# Editing a nanobody against an Acidicapsa dinghuensis plasmid stabilization protein

The starting design was a 119-residue nanobody with no well-defined position on its target, a plasmid stabilization system protein from Acidicapsa dinghuensis (possibly just one domain of it). All structures and binding changes here were computed, and none was measured.

Target: MRIRWLRQALRTLDEEATYIAADDKTAARLVVGRILEAVERLSEQPGAGRPGRVPGTRELVVRNTRYILPYRVRGDTIEILRVFHASRRPPKRW

Starting nanobody: QVQLVESGGGLVQAGGSLRLSCTASGRSVDDYMMAWFRQAPGKEREFLATVLGINGRTYYMDSVKGRFTISRDKGKNTVYLQMDSLKPEDTAVYYCTAVDYYDSGYYYWGQGTQVTVSS

This is the structural model for those sequences.
Amino acid sequence: MRIRWLRQALRTLDEEATYIAADDKTAARLVVGRILEAVERLSEQPGAGRPGRVPGTRELVVRNTRYILPYRVRGDTIEILRVFHASRRPPKRW
Amino acid sequence: QVQLVESGGGLVQAGGSLRLSCTASGRSVDDYMMAWFRQAPGKEREFLATVLGINGRTYYMDSVKGRFTISRDKGKNTVYLQMDSLKPEDTAVYYCTAVDYYDSGYYYWGQGTQVTVSS
Repeated sequence: MRIRWLRQALRTLDEEATYIAADDKTAARLVVGRILEAVERLSEQPGAGRPGRVPGTRELVVRNTRYILPYRVRGDTIEILRVFHASRRPPKRW
Repeated sequence: QVQLVESGGGLVQAGGSLRLSCTASGRSVDDYMMAWFRQAPGKEREFLATVLGINGRTYYMDSVKGRFTISRDKGKNTVYLQMDSLKPEDTAVYYCTAVDYYDSGYYYWGQGTQVTVSS
């Protein structure tokens, strides 16, 4: 399936990576890599995530990180909605 | 829409260096999140390095940190992967990717370029 990154997903990827890098640049690099690998695997297994806390979405837990990828499937496309820290409360909408 | 063409792969001895190139057609490479992946025979694709278009910040997997460097040349509309201190386990097909986060957000792949590192 095709992957589409919404602008806010790319923005939150950069914001989270920048936040981690302020204390630990090695950790930031590892987290970004794991997120990008998870997105690639999701393109092959669009059902790998769980039903999302926001209606109409799914959430993929990025292994060995504290991050979740909220996403949705639209036709042949998987839309990545955010890079989201698992400890935060989700918004009512993405 | 972007098309990506990788080049610069080949056969190299362990300890050697190669520079991979990924030339983009269409918009500037600065308008994309550019990344390199590789796939060794019988293995899953592996993320290696990225440069974020928003701020130009670079990120690397630990397996290649200190040995590989991603960079951009806007004048040639090209992203490079400089690979130093190559090991036989770096043998793989290397892929360039782009995400256009200013417009479509679609994920684009190049065709790949083979890198073979002999012992």

Residues are numbered sequentially along each chain, not by an antibody scheme. Each mutant was made from the working design, the best up to that point, and compared with it.

## 1. Tyrosine 59 to glutamate

This edit put an acid in place of the binder's CDR2 Tyr59, which had no reliable contacts yet. The variant was a drop, predicted to bind worse. Its placement stayed uncertain, so no contact explained the loss.

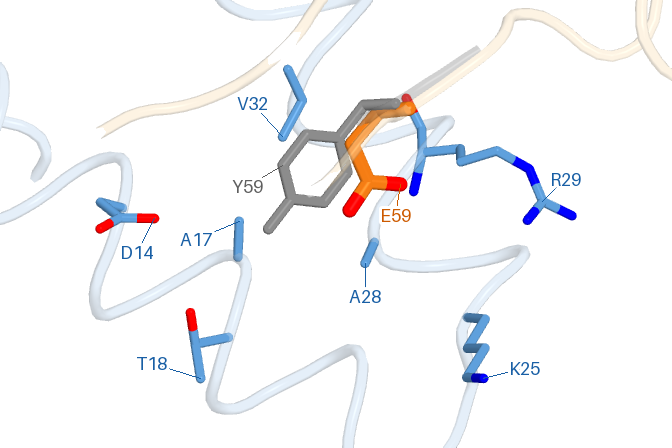
Tyrosine 59 to glutamate near target Ala17, Ala28, Arg29 and Val32, with the old side chain gray, the new one orange and target residues blue. Throughout, dashed lines are the polar contacts of just the one model drawn; the discussion ignores those that don't recur across predictions.

## 2. Tyrosine 106 to phenylalanine

The binder's Tyr106, in CDR3 and without known partners, lost its hydroxyl. This was predicted to leave binding about intact, and the working design stayed. The mutant still lacked a dependable placement, but the tie hinted that the hydroxyl mattered little at this stage.

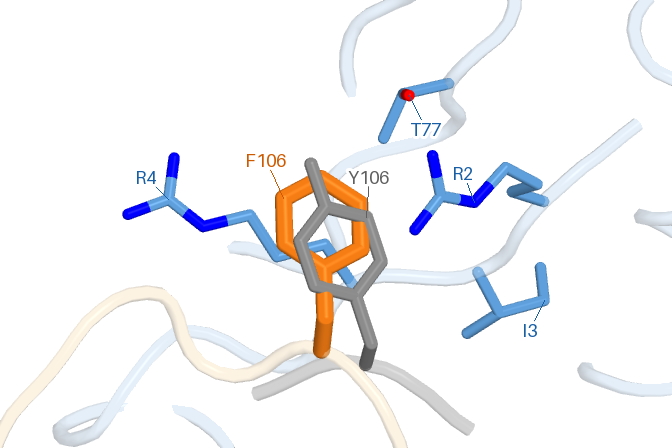
Tyrosine 106 to phenylalanine, with target Arg2, Ile3, Arg4 and Thr77.

## 3. Tyrosine 101 to asparagine, glycine 105 to leucine

Two CDR3 residues with no established contacts changed, one shrinking and the other gaining a branched side chain. Modelled binding was weaker than in the working design. The complex remained ill-defined, and neither edit could be blamed separately.

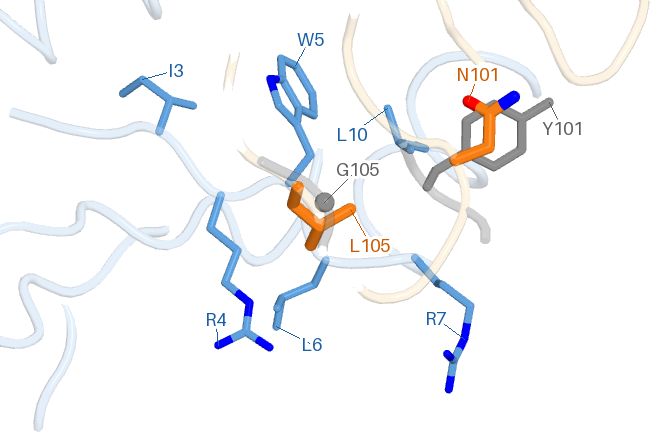
Tyrosine 101 to asparagine and glycine 105 to leucine, with target Ile3 through Arg7 and Leu10.

## 4. Leucine 52 to tyrosine, valine 99 to threonine

These edits enlarged the binder's Leu52 in CDR2 and made Val99 in CDR3 more polar. Neither had an identifiable partner. The pair was discarded, with poorer binding predicted. No trustworthy interface emerged to show why.

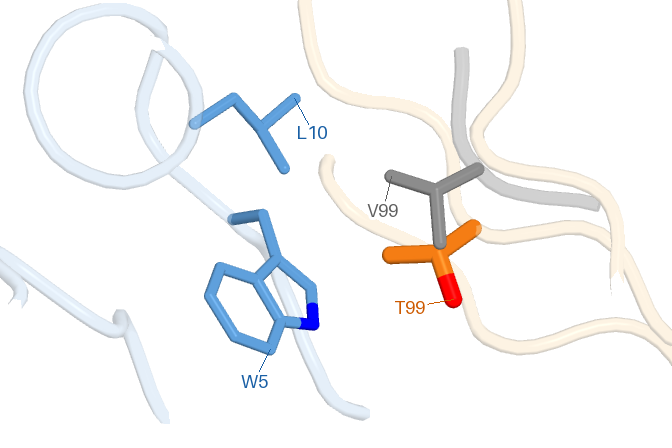
Valine 99 to threonine, with target Trp5 and Leu10.

## 5. Tyrosine 59 to serine, serine 104 to threonine

The binder's Tyr59 lost its ring while Ser104 in CDR3 gained a methyl group, both at positions whose contacts were unknown. Introducing the two lowered predicted binding. The nanobody again failed to settle, leaving the cause open.

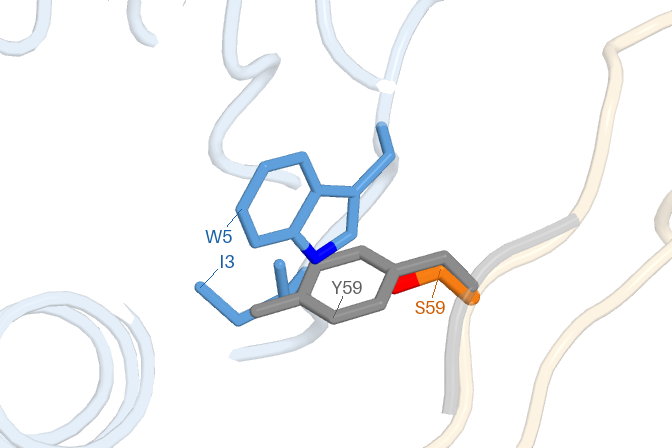
Tyrosine 59 to serine, with the old binder laid onto the new pose and target Ile3 and Trp5 drawn.

## 6. Valine 99 to histidine, glycine 105 to valine

Both edits added bulk to CDR3, where neither original residue had a defined contact. The computed association was weaker than the working design's. The larger side chains might have disturbed the loop, but the model was too uncertain to tell.

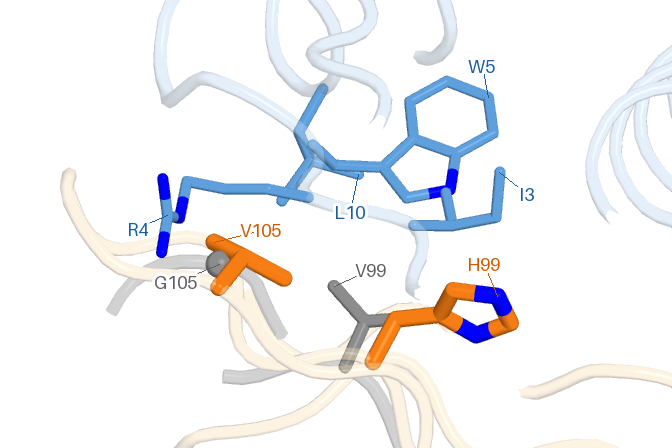
Valine 99 to histidine and glycine 105 to valine, with target Ile3, Arg4, Trp5 and Leu10.

## 7. Tyrosine 101 to aspartate

The binder's Tyr101, still without a clear partner, became a short acid. This was a drop, expected to bind worse. There was no reliable geometry from which to draw a reason.

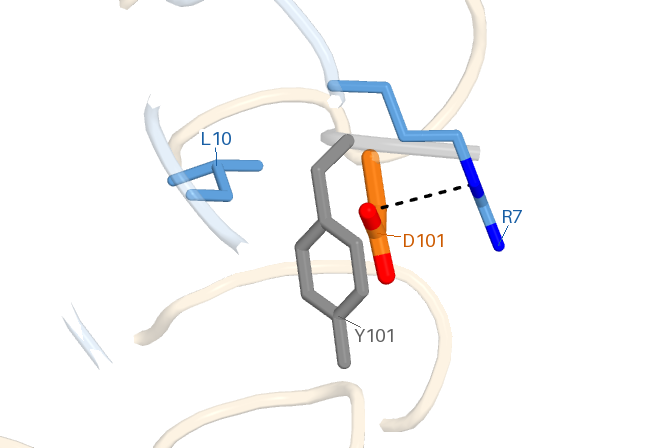
Tyrosine 101 to aspartate, with target Arg7 and Leu10.

## 8. Tyrosine 102 to threonine

The neighboring CDR3 residue, Tyr102, also had no assignable contacts and was swapped for a small, branched, polar one. Introducing threonine raised predicted binding, and this mutant became the working design.

The nanobody now had a credible placement, with Thr102 linked to target Arg7 by a backbone hydrogen bond. That bond did not obviously call for threonine, so removing the bulky ring may simply have let CDR3 lie along the target's first strand.

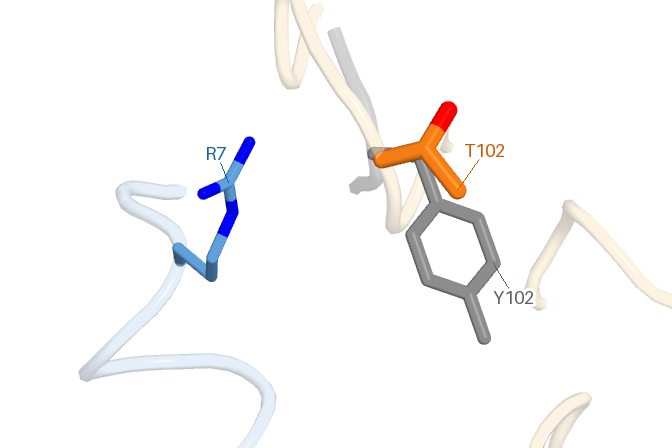
Tyrosine 102 to threonine, with target Arg7.

## 9. Valine 99 to isoleucine

The binder's Val99 rested against target Trp5 and Leu10, and this edit lengthened it by one carbon. Predicted binding was weaker than in the working design, and the placement became uncertain again. Isoleucine normally suits such greasy neighbors, so the contacts offered no clear explanation.

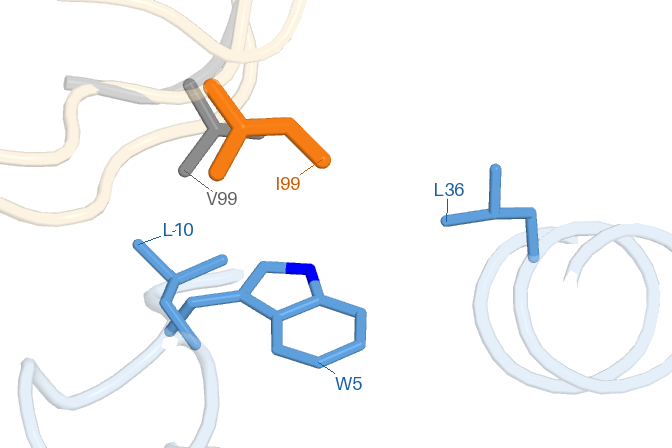
Valine 99 to isoleucine, with target Trp5, Leu10 and Leu36.

## 10. Isoleucine 54 to asparagine, tyrosine 106 to proline

The binder's Ile54 in CDR2 only grazed target Asp14, while Tyr106 lay against target Arg2 and Arg4. The double mutant was a drop, predicted to bind far worse, and it lost its defined position.

Proline was the likelier culprit, since it removed the ring and constrained a backbone running beside a target strand. The edits were not separated, however.

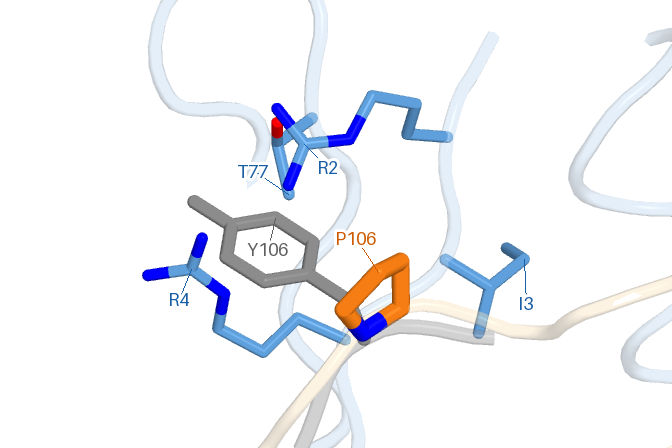
Tyrosine 106 to proline, with target Arg2, Ile3, Arg4 and Thr77.

## 11. Tyrosine 59 to lysine, glycine 105 to leucine

The binder's Tyr59 covered a helical patch of target Ala17, Ala28, Arg29 and Val32, and Gly105 was hydrogen-bonded to target Trp5, backbone to backbone. Introducing both edits sharply lowered predicted binding.

No dependable interface survived. Lysine would have traded a broad ring for a positive charge near Arg29, while leucine may have crowded the paired backbones. Either could have been responsible.

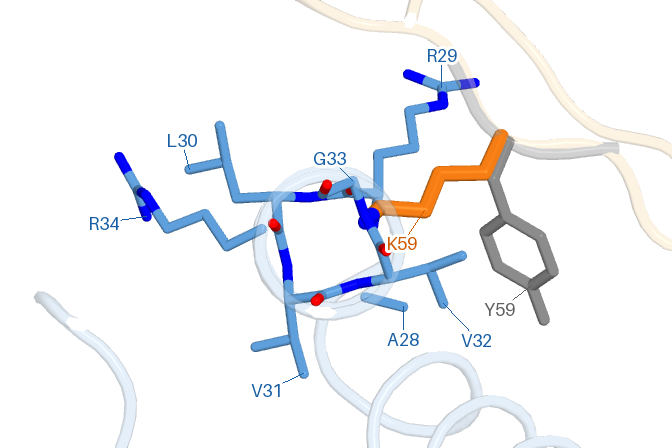
Tyrosine 59 to lysine, with the variant laid onto the earlier design's pose and target Ala28 through Arg34 drawn.

## 12. Glycine 105 to aspartate

Here the binder's Gly105, the backbone partner of target Trp5, was changed alone. Modelled binding was far weaker than in the working design, and the placement dissolved.

Leucine, valine and aspartate had now all appeared here in losing mutants, though only aspartate was isolated. The position probably needed glycine's small size or backbone freedom to approach the strand.

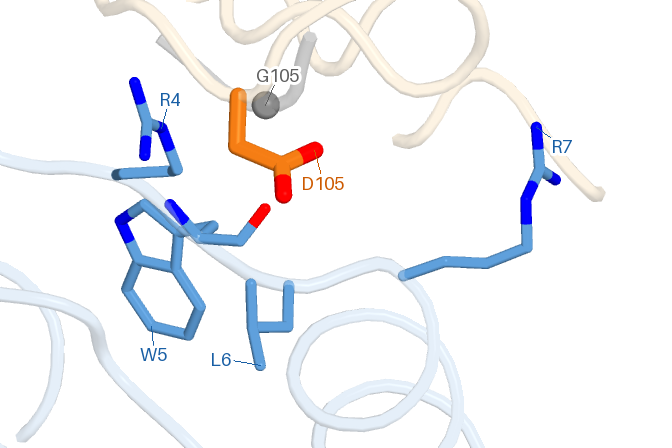
Glycine 105 to aspartate, with target Arg4, Trp5, Leu6 and Arg7.

## 13. Valine 99 to isoleucine, tyrosine 101 to lysine

The binder's Val99 touched target Trp5 and Leu10, and Tyr101 also leaned on Leu10. This pair was a keeper, predicted to bind better, and became the working design.

Ile99 kept both partners, while Lys101 only brushed Leu10. The binder's Leu52 gained target Leu13, but its Met33, Phe37 and Thr50 lost contact with target Trp5, Glu40 and Leu36, respectively. Since isoleucine alone had hurt, the gain seemed to depend on Lys101, by itself or in combination. Perhaps removing the ring gave the larger Ile99 room to settle.

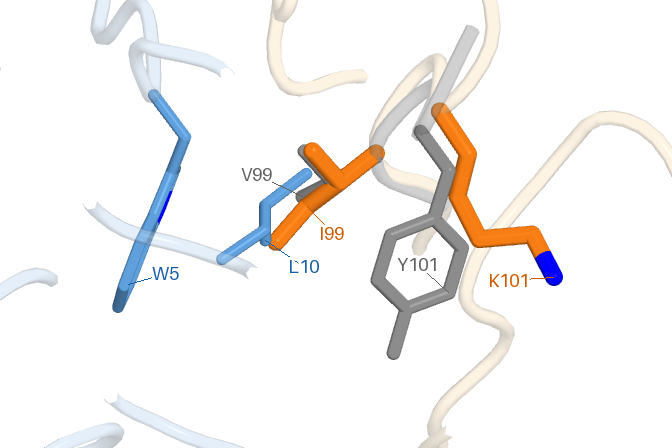
Valine 99 to isoleucine and tyrosine 101 to lysine, with target Trp5 and Leu10.

## 14. Tyrosine 107 to arginine

The binder's Tyr107 in CDR3 lay against target Ile3 and shared a backbone-to-backbone hydrogen bond with it. Introducing arginine greatly raised predicted binding, and the edit was carried forward.

Arg107 preserved both interactions and reached target Glu40, forming a salt bridge. In the binder's framework, Arg45 gave up its own bridge to Glu40, while Phe37 regained contact with that glutamate and Trp109 hydrogen-bonded to it. Arginine probably suited the spot because its long aliphatic stem could cover Ile3 while its charged tip met the acid on the adjacent helix.

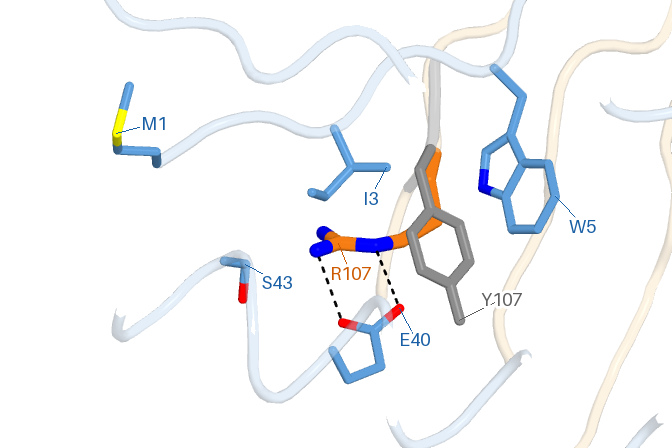
Tyrosine 107 to arginine, with target Met1, Ile3, Trp5, Glu40 and Ser43.

## 15. Tyrosine 106 to lysine

The binder's Tyr106, lying against target Arg2 and Arg4, became a flexible, positive residue. The predicted interaction was much weaker than in the working design.

Lys106 merely skimmed target Ile3 and Arg4. New contacts from the binder's Phe37 to target Glu37, and a salt bridge from its Arg45 to target Glu44, did not compensate. An aromatic face can stack against arginines, whereas lysine likely lost that surface and added repulsion.

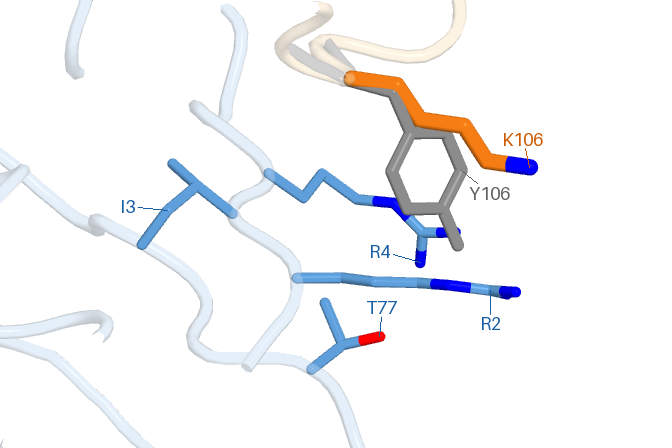
Tyrosine 106 to lysine, with target Arg2, Ile3, Arg4 and Thr77.

## 16. Isoleucine 99 to leucine, serine 104 to aspartate

The binder's Ile99 sat against target Trp5 and Leu10, and Ser104 had a backbone hydrogen bond with target Arg4. This variant was a drop, expected to bind far worse.

Both new residues kept those contacts, but other parts of the interface loosened. The binder's Met33 left target Leu36, its Leu52 left target Asp14, and its Phe47 lost a backbone hydrogen bond with target Glu37. The binder's Glu44 also came close to the target's like-charged Glu44. The nanobody may have shifted as a whole, though which edit caused that was unresolved.

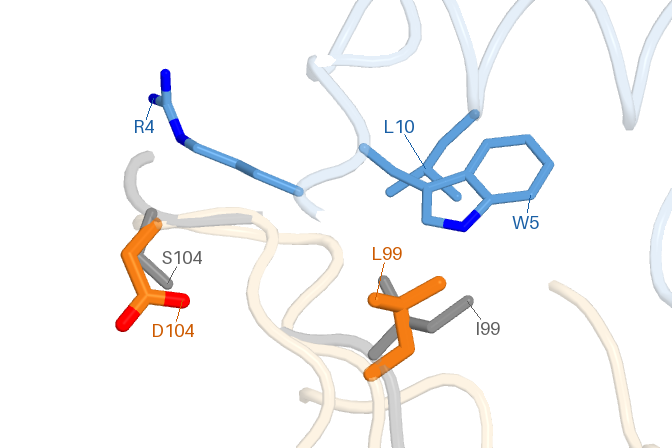
Isoleucine 99 to leucine and serine 104 to aspartate, with target Arg4, Trp5 and Leu10.

## 17. Tyrosine 106 to glutamine

This edit replaced the binder's ring beside target Arg2 and Arg4 with a neutral amide. Introducing it lowered predicted binding, and the working design stayed.

Gln106 made only glancing contact with target Arg2, Ile3 and Arg4. The loss was smaller than with lysine, suggesting that losing the ring was costly and a positive charge made it worse. That also fitted the earlier tie with phenylalanine.

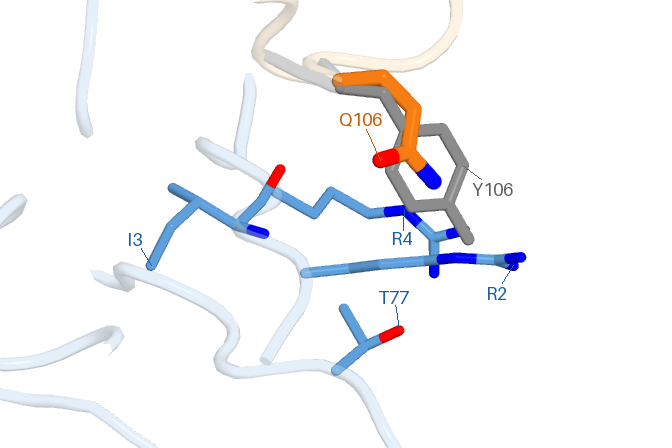
Tyrosine 106 to glutamine, with target Arg2, Ile3, Arg4 and Thr77.

## The resulting design and what the target favored

The best design was mutant 14, carrying valine 99 to isoleucine, tyrosine 101 to lysine, tyrosine 102 to threonine and tyrosine 107 to arginine. It had a well-defined modelled interface and was predicted to bind far better than the start.

Final nanobody: QVQLVESGGGLVQAGGSLRLSCTASGRSVDDYMMAWFRQAPGKEREFLATVLGINGRTYYMDSVKGRFTISRDKGKNTVYLQMDSLKPEDTAVYYCTAIDKTDSGYRYWGQGTQVTVSS

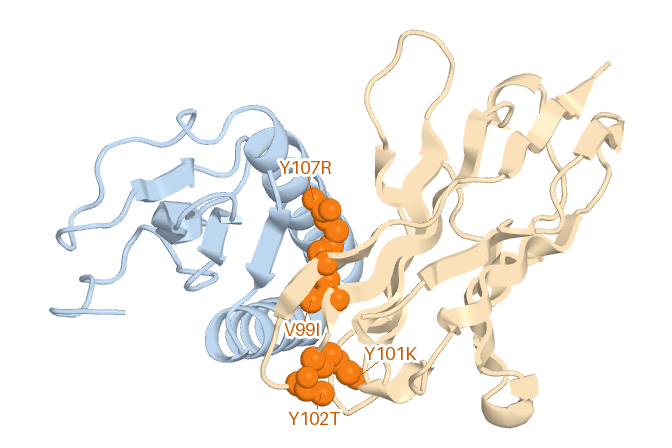
The whole final complex, with the target pale blue, the binder pale orange and side chains that differ from the start as orange spheres.

The predictions favored a CDR3 running along the target's first strand, with backbone hydrogen bonds joining the binder's Ser104, Gly105 and Arg107 to target Arg4, Trp5 and Ile3. They favored glycine at 105, an aromatic ring at 106 against target Arg2 and Arg4, and arginine at 107 to reach target Glu40. Hydrophobic Ile99 covered target Trp5 and Leu10, but was preferred only alongside Lys101. Threonine beat tyrosine at 102, although its bond to target Arg7 was not among the final contacts.

On the helices, the model favored hydrophobic and aromatic cover. The binder's Tyr59 lay over target Ala17, Ala28, Arg29 and Val32, while its Met33, Phe37, Phe47 and Leu52 spanned the surface around target Leu13 and Leu36. The binder's Trp109 hydrogen-bonded to target Glu40, and its Glu44 and Asp62 paired with target Arg41 and Arg29, though these framework residues were never varied.

The predictions argued against adding a side chain at binder position 105, removing the ring at 106 (especially for a positive charge) and, less cleanly, replacing Tyr59 with a polar or charged residue.